A binder for this sulfurtransferase TusA family protein has to negotiate a chemically mixed, largely helical surface, where nonpolar side chains lie close to acidic, basic and neutral polar ones. Covering the first kind can shut the others off from water. The structures and binding outcomes described here all come from computation, and none has been measured in an experiment.

Target sequence: MQYRFGTSSKESSIVENIADQFLDITSLVCPMTFVRTKLAIERLNSGQTLEVRMNYGEPSRNVPASLREHGYIVADLQPENPASPDGVQRLLVKKP

Starting minibinder sequence: QKHFLKKLLKKKKKFSKKELIYKMKKMFKKYLGDDDNEEYQEVLEEFFEQLDDEELDKIIDDPDLLKTFIKQLKKTVKERIKRRKKN

Structure prediction before any mutation:
Amino acid sequence: MQYRFGTSSKESSIVENIADQFLDITSLVCPMTFVRTKLAIERLNSGQTLEVRMNYGEPSRNVPASLREHGYIVADLQPENPASPDGVQRLLVKKP
Amino acid sequence: QKHFLKKLLKKKKKFSKKELIYKMKKMFKKYLGDDDNEEYQEVLEEFFEQLDDEELDKIIDDPDLLKTFIKQLKKTVKERIKRRKKN
């Protein structure tokens, strides 16, 4: 998956990221989607990344926003299947 | 009404799962009306049955996580009650 941080400007390159850890929260609902994501990030070392798989809708609105409020570095959402933009979403989060 | 979180954070006591569930039920009982309270109690019970003790301990021990957990749980309960009334 390719991820972009800081979406307001043109990026000269998009680097394909291999995350240090992966979490699937598609079986969860609020507030457990955020809770388990935050706990997974806390297990990382500083500078490491977590890729999160989540359902479109409430999770894809709530989890990125809540993570940013908690001070994490959060990439833009990407649909897992580009042909299905409202399908399952992927997110890259970096522990600062 | 609004200071449950402050009391938890100020005391920094370990809570058992049962104690937290009891305190949250009492807090939300005061917050919700009688008609909505039974639906809230059912949702709360379902939620806490799914939590493992390690997760709950981590939520209790992290004030920022606890604050967000309670805020998002309130929103979830309100949205579920609101949908039932629209049906």

The starting design meets the target mainly through helix 5, with helices 3 and 4 and nearby loops alongside. Each trial mutates the incumbent, the best design so far.

Trial 1, L65->Q/Q72->N, is predicted to diminish binding sharply. In the incumbent, helix 5 sets L65 against target F34, V35, K38 and L39, while Q72 lies over target C30 and P31 and hydrogen bonds to target N62 and S66. The mutant has no reliable docked structure. A polar amide on a nonpolar patch and a shorter reach at 72 are both plausible causes.

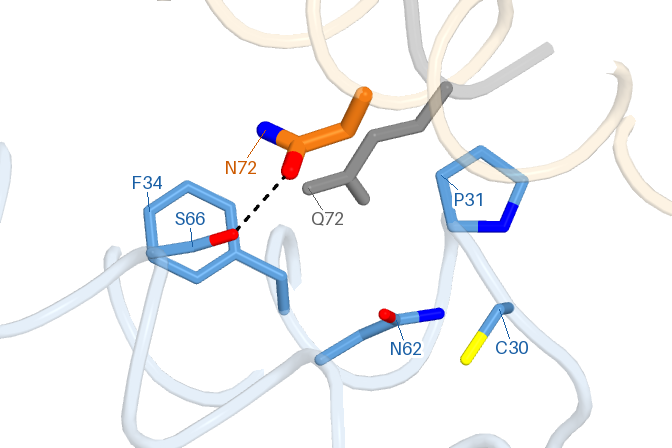
Q72->N near target C30, P31, N62 and S66, with the old side chain gray, the new one orange and target residues blue. Here and below, any dashes link polar atoms that lie close in one sampled model; only those that persist from model to model count as bonds in the text.

Trial 2, K58->L/F69->T, is predicted to bind far more weakly. On helix 4, L58 keeps the lysine's contact with target L39 and removes a positive charge near target R43. On helix 5, T69 reaches only target P31, where phenylalanine also covered V35, and binder L65 loses V35 too. Uncovering that valine may outweigh any electrostatic relief.

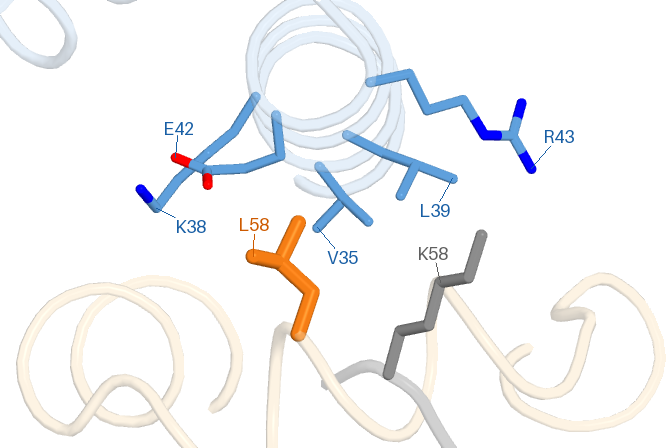
K58->L beside target L39 and R43.

In trial 3, L65->M/F69->H, predicted binding drops steeply. The original pair covers the target from P31 to L39, overlapping at V35, and the mutant cannot be placed with confidence. Methionine is nonpolar but flexible, and histidine is much more polar than phenylalanine, so the pair probably makes a poorer hydrophobic seal.

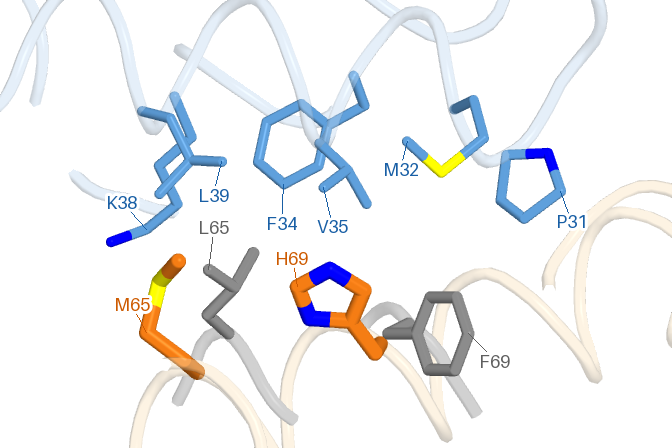
L65->M/F69->H with target P31, F34, V35, K38 and L39.

Trial 4 brings I59->Y/Q72->F and a much weaker predicted interaction. Y59 on helix 4 extends from target V35 to M32, and F72 adds target F34 but cannot hydrogen bond to N62 or S66. The binder shifts, its L65 leaves target F34 and K38, and its D62 loses a salt bridge to K38. The rings seem to gain local contact at the expense of the overall fit.

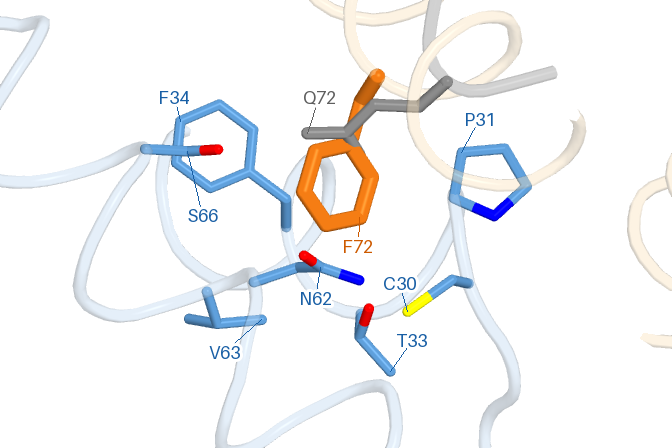
Q72->F among target C30, P31, F34, N62 and S66.

With D62->W/F69->Y, trial 5 is also expected to bind much more weakly. In the loop before helix 5, W62 rests on target L39 and E42, removing a like-charge approach to E42 but forfeiting the K38 salt bridge. Y69 still covers target P31 and V35. Elsewhere, binder I59 loses target V35, L65 loses F34, and T68 loses its hydrogen bond to H70, suggesting that the added bulk unsettles neighboring residues.

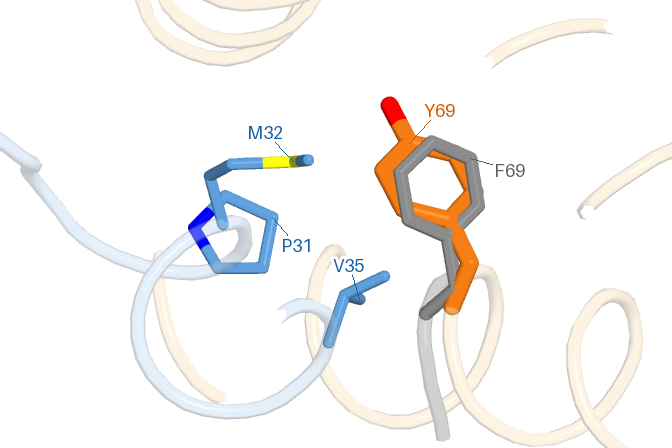
F69->Y next to target P31, M32 and V35.

Trial 6, Q50->N/D64->S, leaves predicted binding essentially unchanged. Q50 on helix 3 only grazes target R36, and asparagine makes no lasting contact. At the start of helix 5, serine brushes target K38 and H70, where aspartate brushed H70. Such marginal contacts apparently offer little to lose.

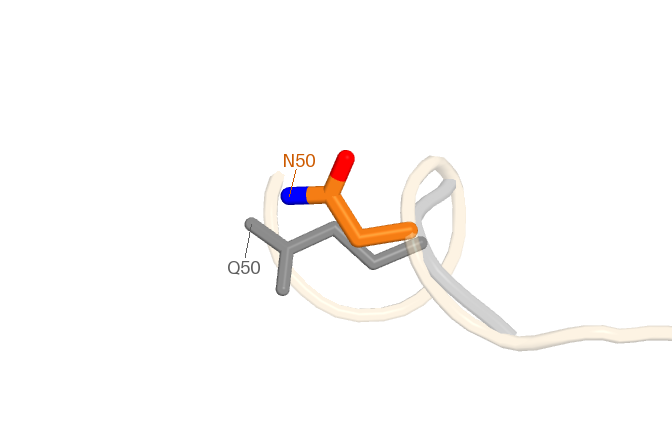
Q50->N, with no target residue close enough to be drawn.

Trial 7, D62->E/L73->V, is predicted to diminish binding severely. Binder D62 had paired with target K38, and L73 on helix 5 had touched target P31, but no dependable complex emerges for the mutant. Glutamate could carry its charge nearer target E42, while valine is shorter than leucine and less suited to a helix. Either conservative-looking mutation could be responsible.

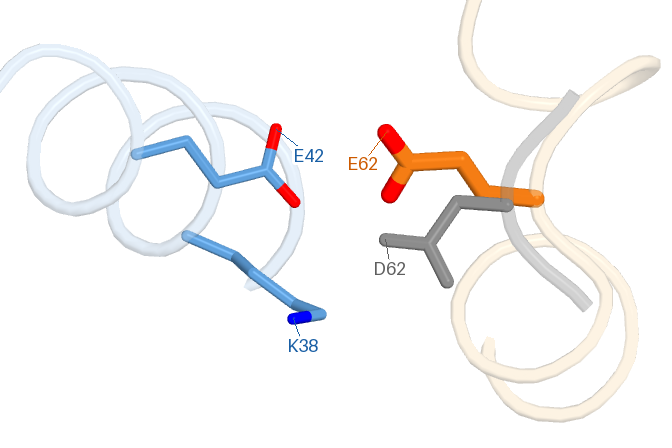
D62->E near target K38 and E42.

For trial 8, F69->H/Q72->M, the prediction is far weaker binding. Both original residues touch target P31, and again the mutant's placement is uncertain. Histidine brings polarity to a nonpolar spot, while methionine cannot reproduce the amide's hydrogen bonds to target N62 and S66. Histidine at 69 has now accompanied two large losses, though never as a lone mutation.

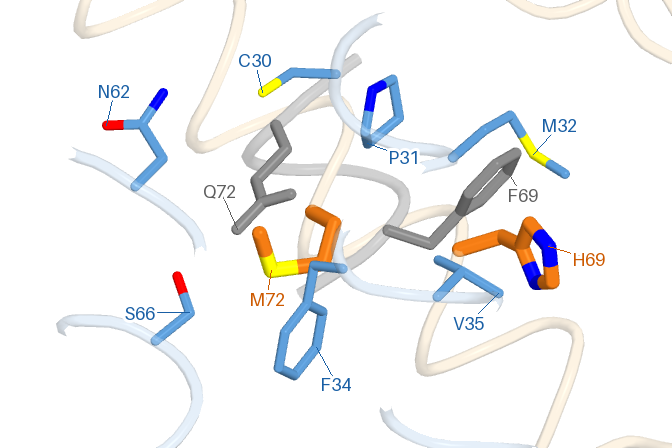
Q72->M/F69->H with target P31, V35, N62 and S66.

Trial 9, L65->F/E79->R, is predicted to boost binding and becomes the incumbent. F65 meets the same target residues as leucine, F34, V35, K38 and L39, and binder F47 gains target M32. Position 79, farther along helix 5, has no steady contact before or after. The broader ring may fill the patch better, but the charge reversal could contribute from a distance or through helix stability.

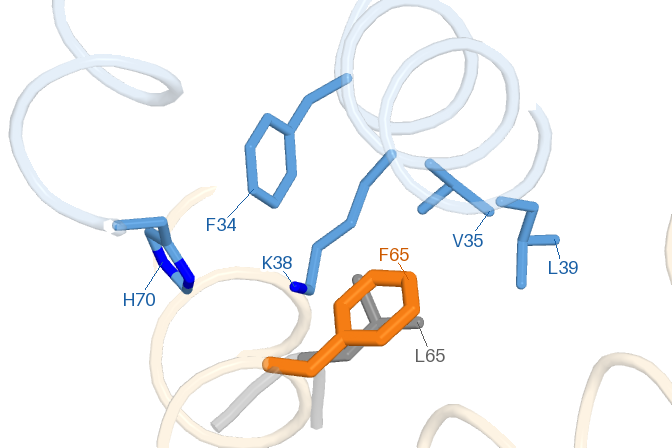
L65->F against target F34, V35, K38 and L39.

Trial 10, Q50->S/D64->Q, makes little difference to predicted binding, and the incumbent stays. In this background, binder Q50 touches target M32 and hydrogen bonds through its backbone to target R36. Serine keeps only the backbone bond. Q64 settles against target H70 and hydrogen bonds to the backbone of target E69. The loss and gains may cancel, or all may be minor.

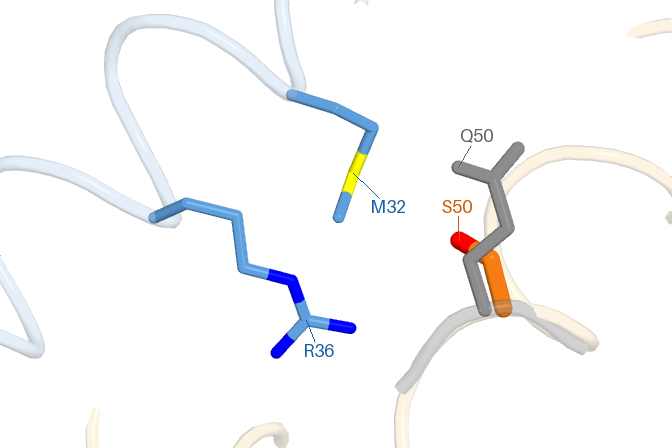
Q50->S near target M32 and R36.

F47->I/T68->H, in trial 11, is predicted to bind much more weakly. On helix 3, F47 spans target V29, P31 and M32, whereas isoleucine retains only P31. On helix 5, H68 keeps target F34 and touches H70, but hydrogen bonds to S66 in place of H70. Binder Q72 loses its own bond to S66, and L73 leaves P31. Reduced coverage and competition for the serine are both possible explanations.

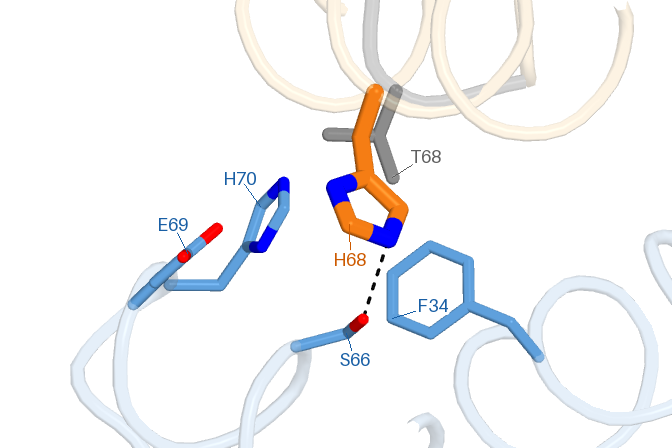
T68->H among target F34, S66, E69 and H70.

Trial 12 introduces F65->H/F69->Y, which greatly diminishes predicted binding. H65 abandons the patch around target F34 and hydrogen bonds to target E42, while Y69 holds V35 but loses P31. The binder moves, breaking its D62 salt bridge to target K38 and its T68 bond to target H70. Both rings remain aromatic, so added polarity is a likely problem.

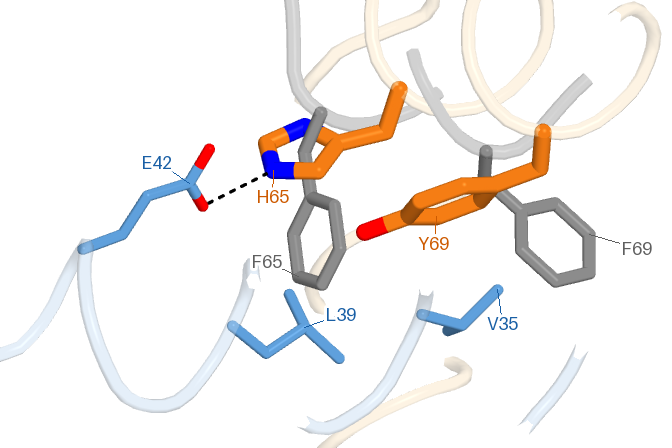
F65->H/F69->Y near target V35, L39 and E42, with the old binder laid onto the new pose.

Trial 13, D64->L/T76->S, is predicted to bind more tightly, and both mutations are carried forward. Leucine lies against target H70, which aspartate only skimmed. S76 on helix 5 preserves threonine's hydrogen bond to the backbone of target C30. Binder R79 now forms a salt bridge with target E58, and binder E55 leans on target R36, although F47 gives up V29 and M32, and Q72 gives up C30. The H70 contact and new ion pair may explain the gain, but neither mutation can claim it alone.

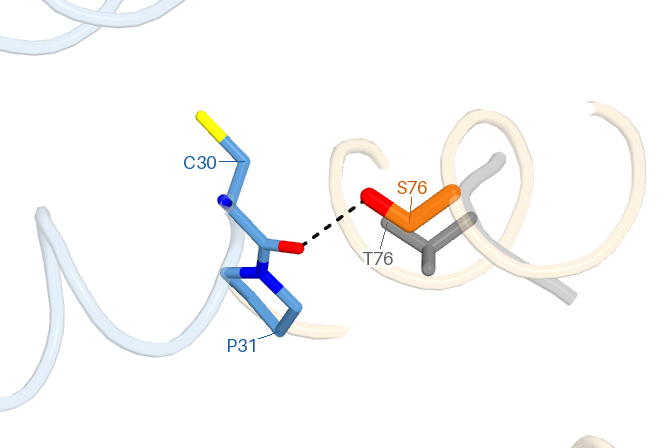
T76->S beside target C30 and P31.

Predicted binding holds about level in trial 14, H3->Y/K14->R, which is not adopted. Position 3 in helix 1 and position 14 in a loop make no persistent target contact with either set of side chains, consistent with the lack of effect.

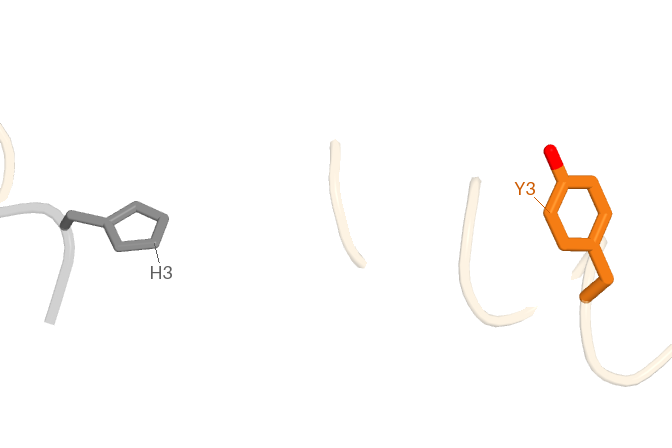
H3->Y, with the old binder laid onto the new pose and no target residue near enough to be drawn.

Trial 15, L51->I/L73->Y, is predicted to bind more weakly. In the loop after helix 3, leucine touches target M32 and isoleucine does not. Y73 maintains the contact with target P31. Binder Q72 regains target C30, but E55 no longer nestles against target R36. Branching nearer the backbone may pull residue 51 off the methionine, though the larger tyrosine could also carry a cost.

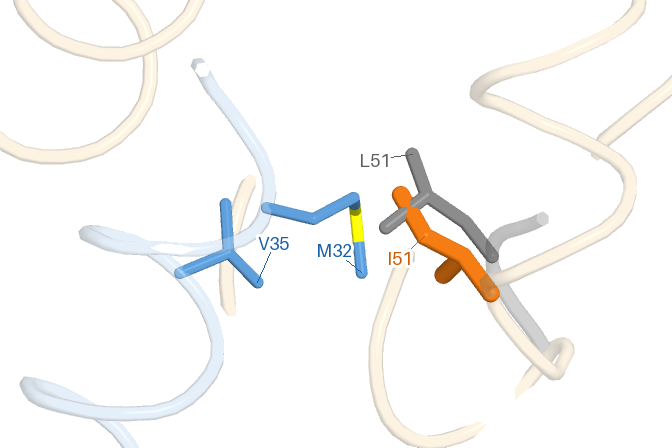
L51->I near target M32 and V35.

In trial 16, F47->N/F65->L is predicted to diminish binding substantially. N47 still touches target P31, but offers a polar amide in place of a hydrophobic ring. L65, the starting residue, keeps target F34, V35 and K38 while losing L39. The outcome fits a preference for phenylalanine at both positions without separating their contributions.

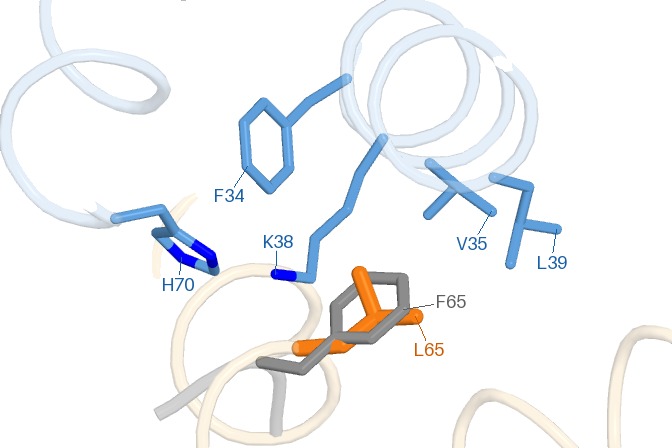
F65->L facing target F34, V35, K38 and L39.

Trial 17, Q50->S/L64->F, yields weaker predicted binding. S50 again keeps the backbone bond to target R36 and loses M32. F64 touches target E69 as well as H70. Binder Q72 recovers target C30 and its bond to N62, but R79 loses the salt bridge to target E58. Since S50 was tolerated in trial 10, the larger ring is a suspect, although the partner mutation and background differ.

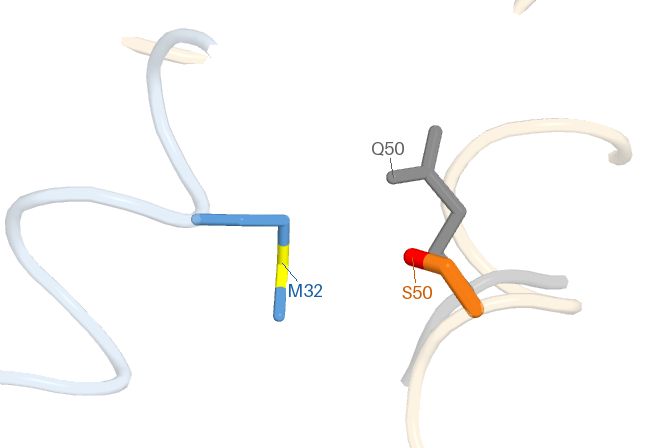
Q50->S beside target M32.

The best design overall is the one from trial 13, carrying D64->L/L65->F/T76->S/E79->R. It is predicted to bind more tightly than the start, and its modelled interface is confident.

Final sequence: QKHFLKKLLKKKKKFSKKELIYKMKKMFKKYLGDDDNEEYQEVLEEFFEQLDDEELDKIIDDPLFLKTFIKQLKKSVKRRIKRRKKN

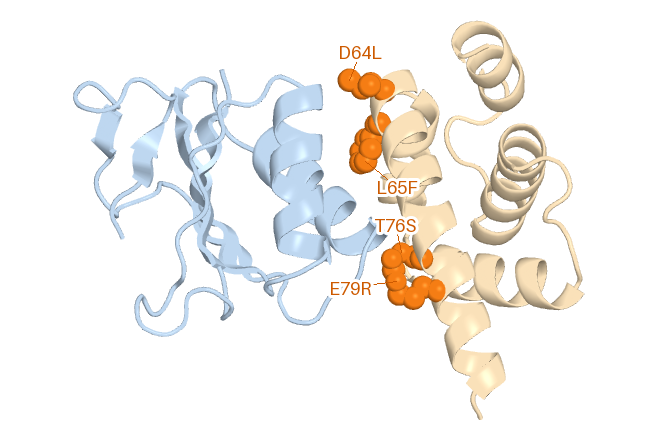
The whole final complex, with the target pale blue, the binder pale orange and the side chains that differ from the start as orange spheres.

The predictions favor hydrophobic coverage of target P31, M32, F34, V35 and L39. Binder F65 and F69 form the center, with F47 and L73 on P31, L51 on M32 and I59 on V35. At the edge, the best design uses a medium-sized nonpolar residue, L64, against target H70.

Around this center, the predictions favor polar side chains of suitable reach: T68 bonding to target H70, Q72 to target S66, and the small hydroxyl-bearing S76 to the C30 backbone. Binder E55 and R79 supply opposite charges for target R36 and E58. Binder D62 is worth retaining, since both trials replacing it fare badly, although its K38 salt bridge is not among the final contacts. Positions 3 and 14 appear permissive, and position 50 only sometimes so.

The predictions argue against polar substitutions at 47, 65 and 69, even aromatic ones, against losing glutamine at 72, and against adding bulk merely to touch more of the target. Because every mutation was tested with a partner, these preferences for individual positions remain inferences.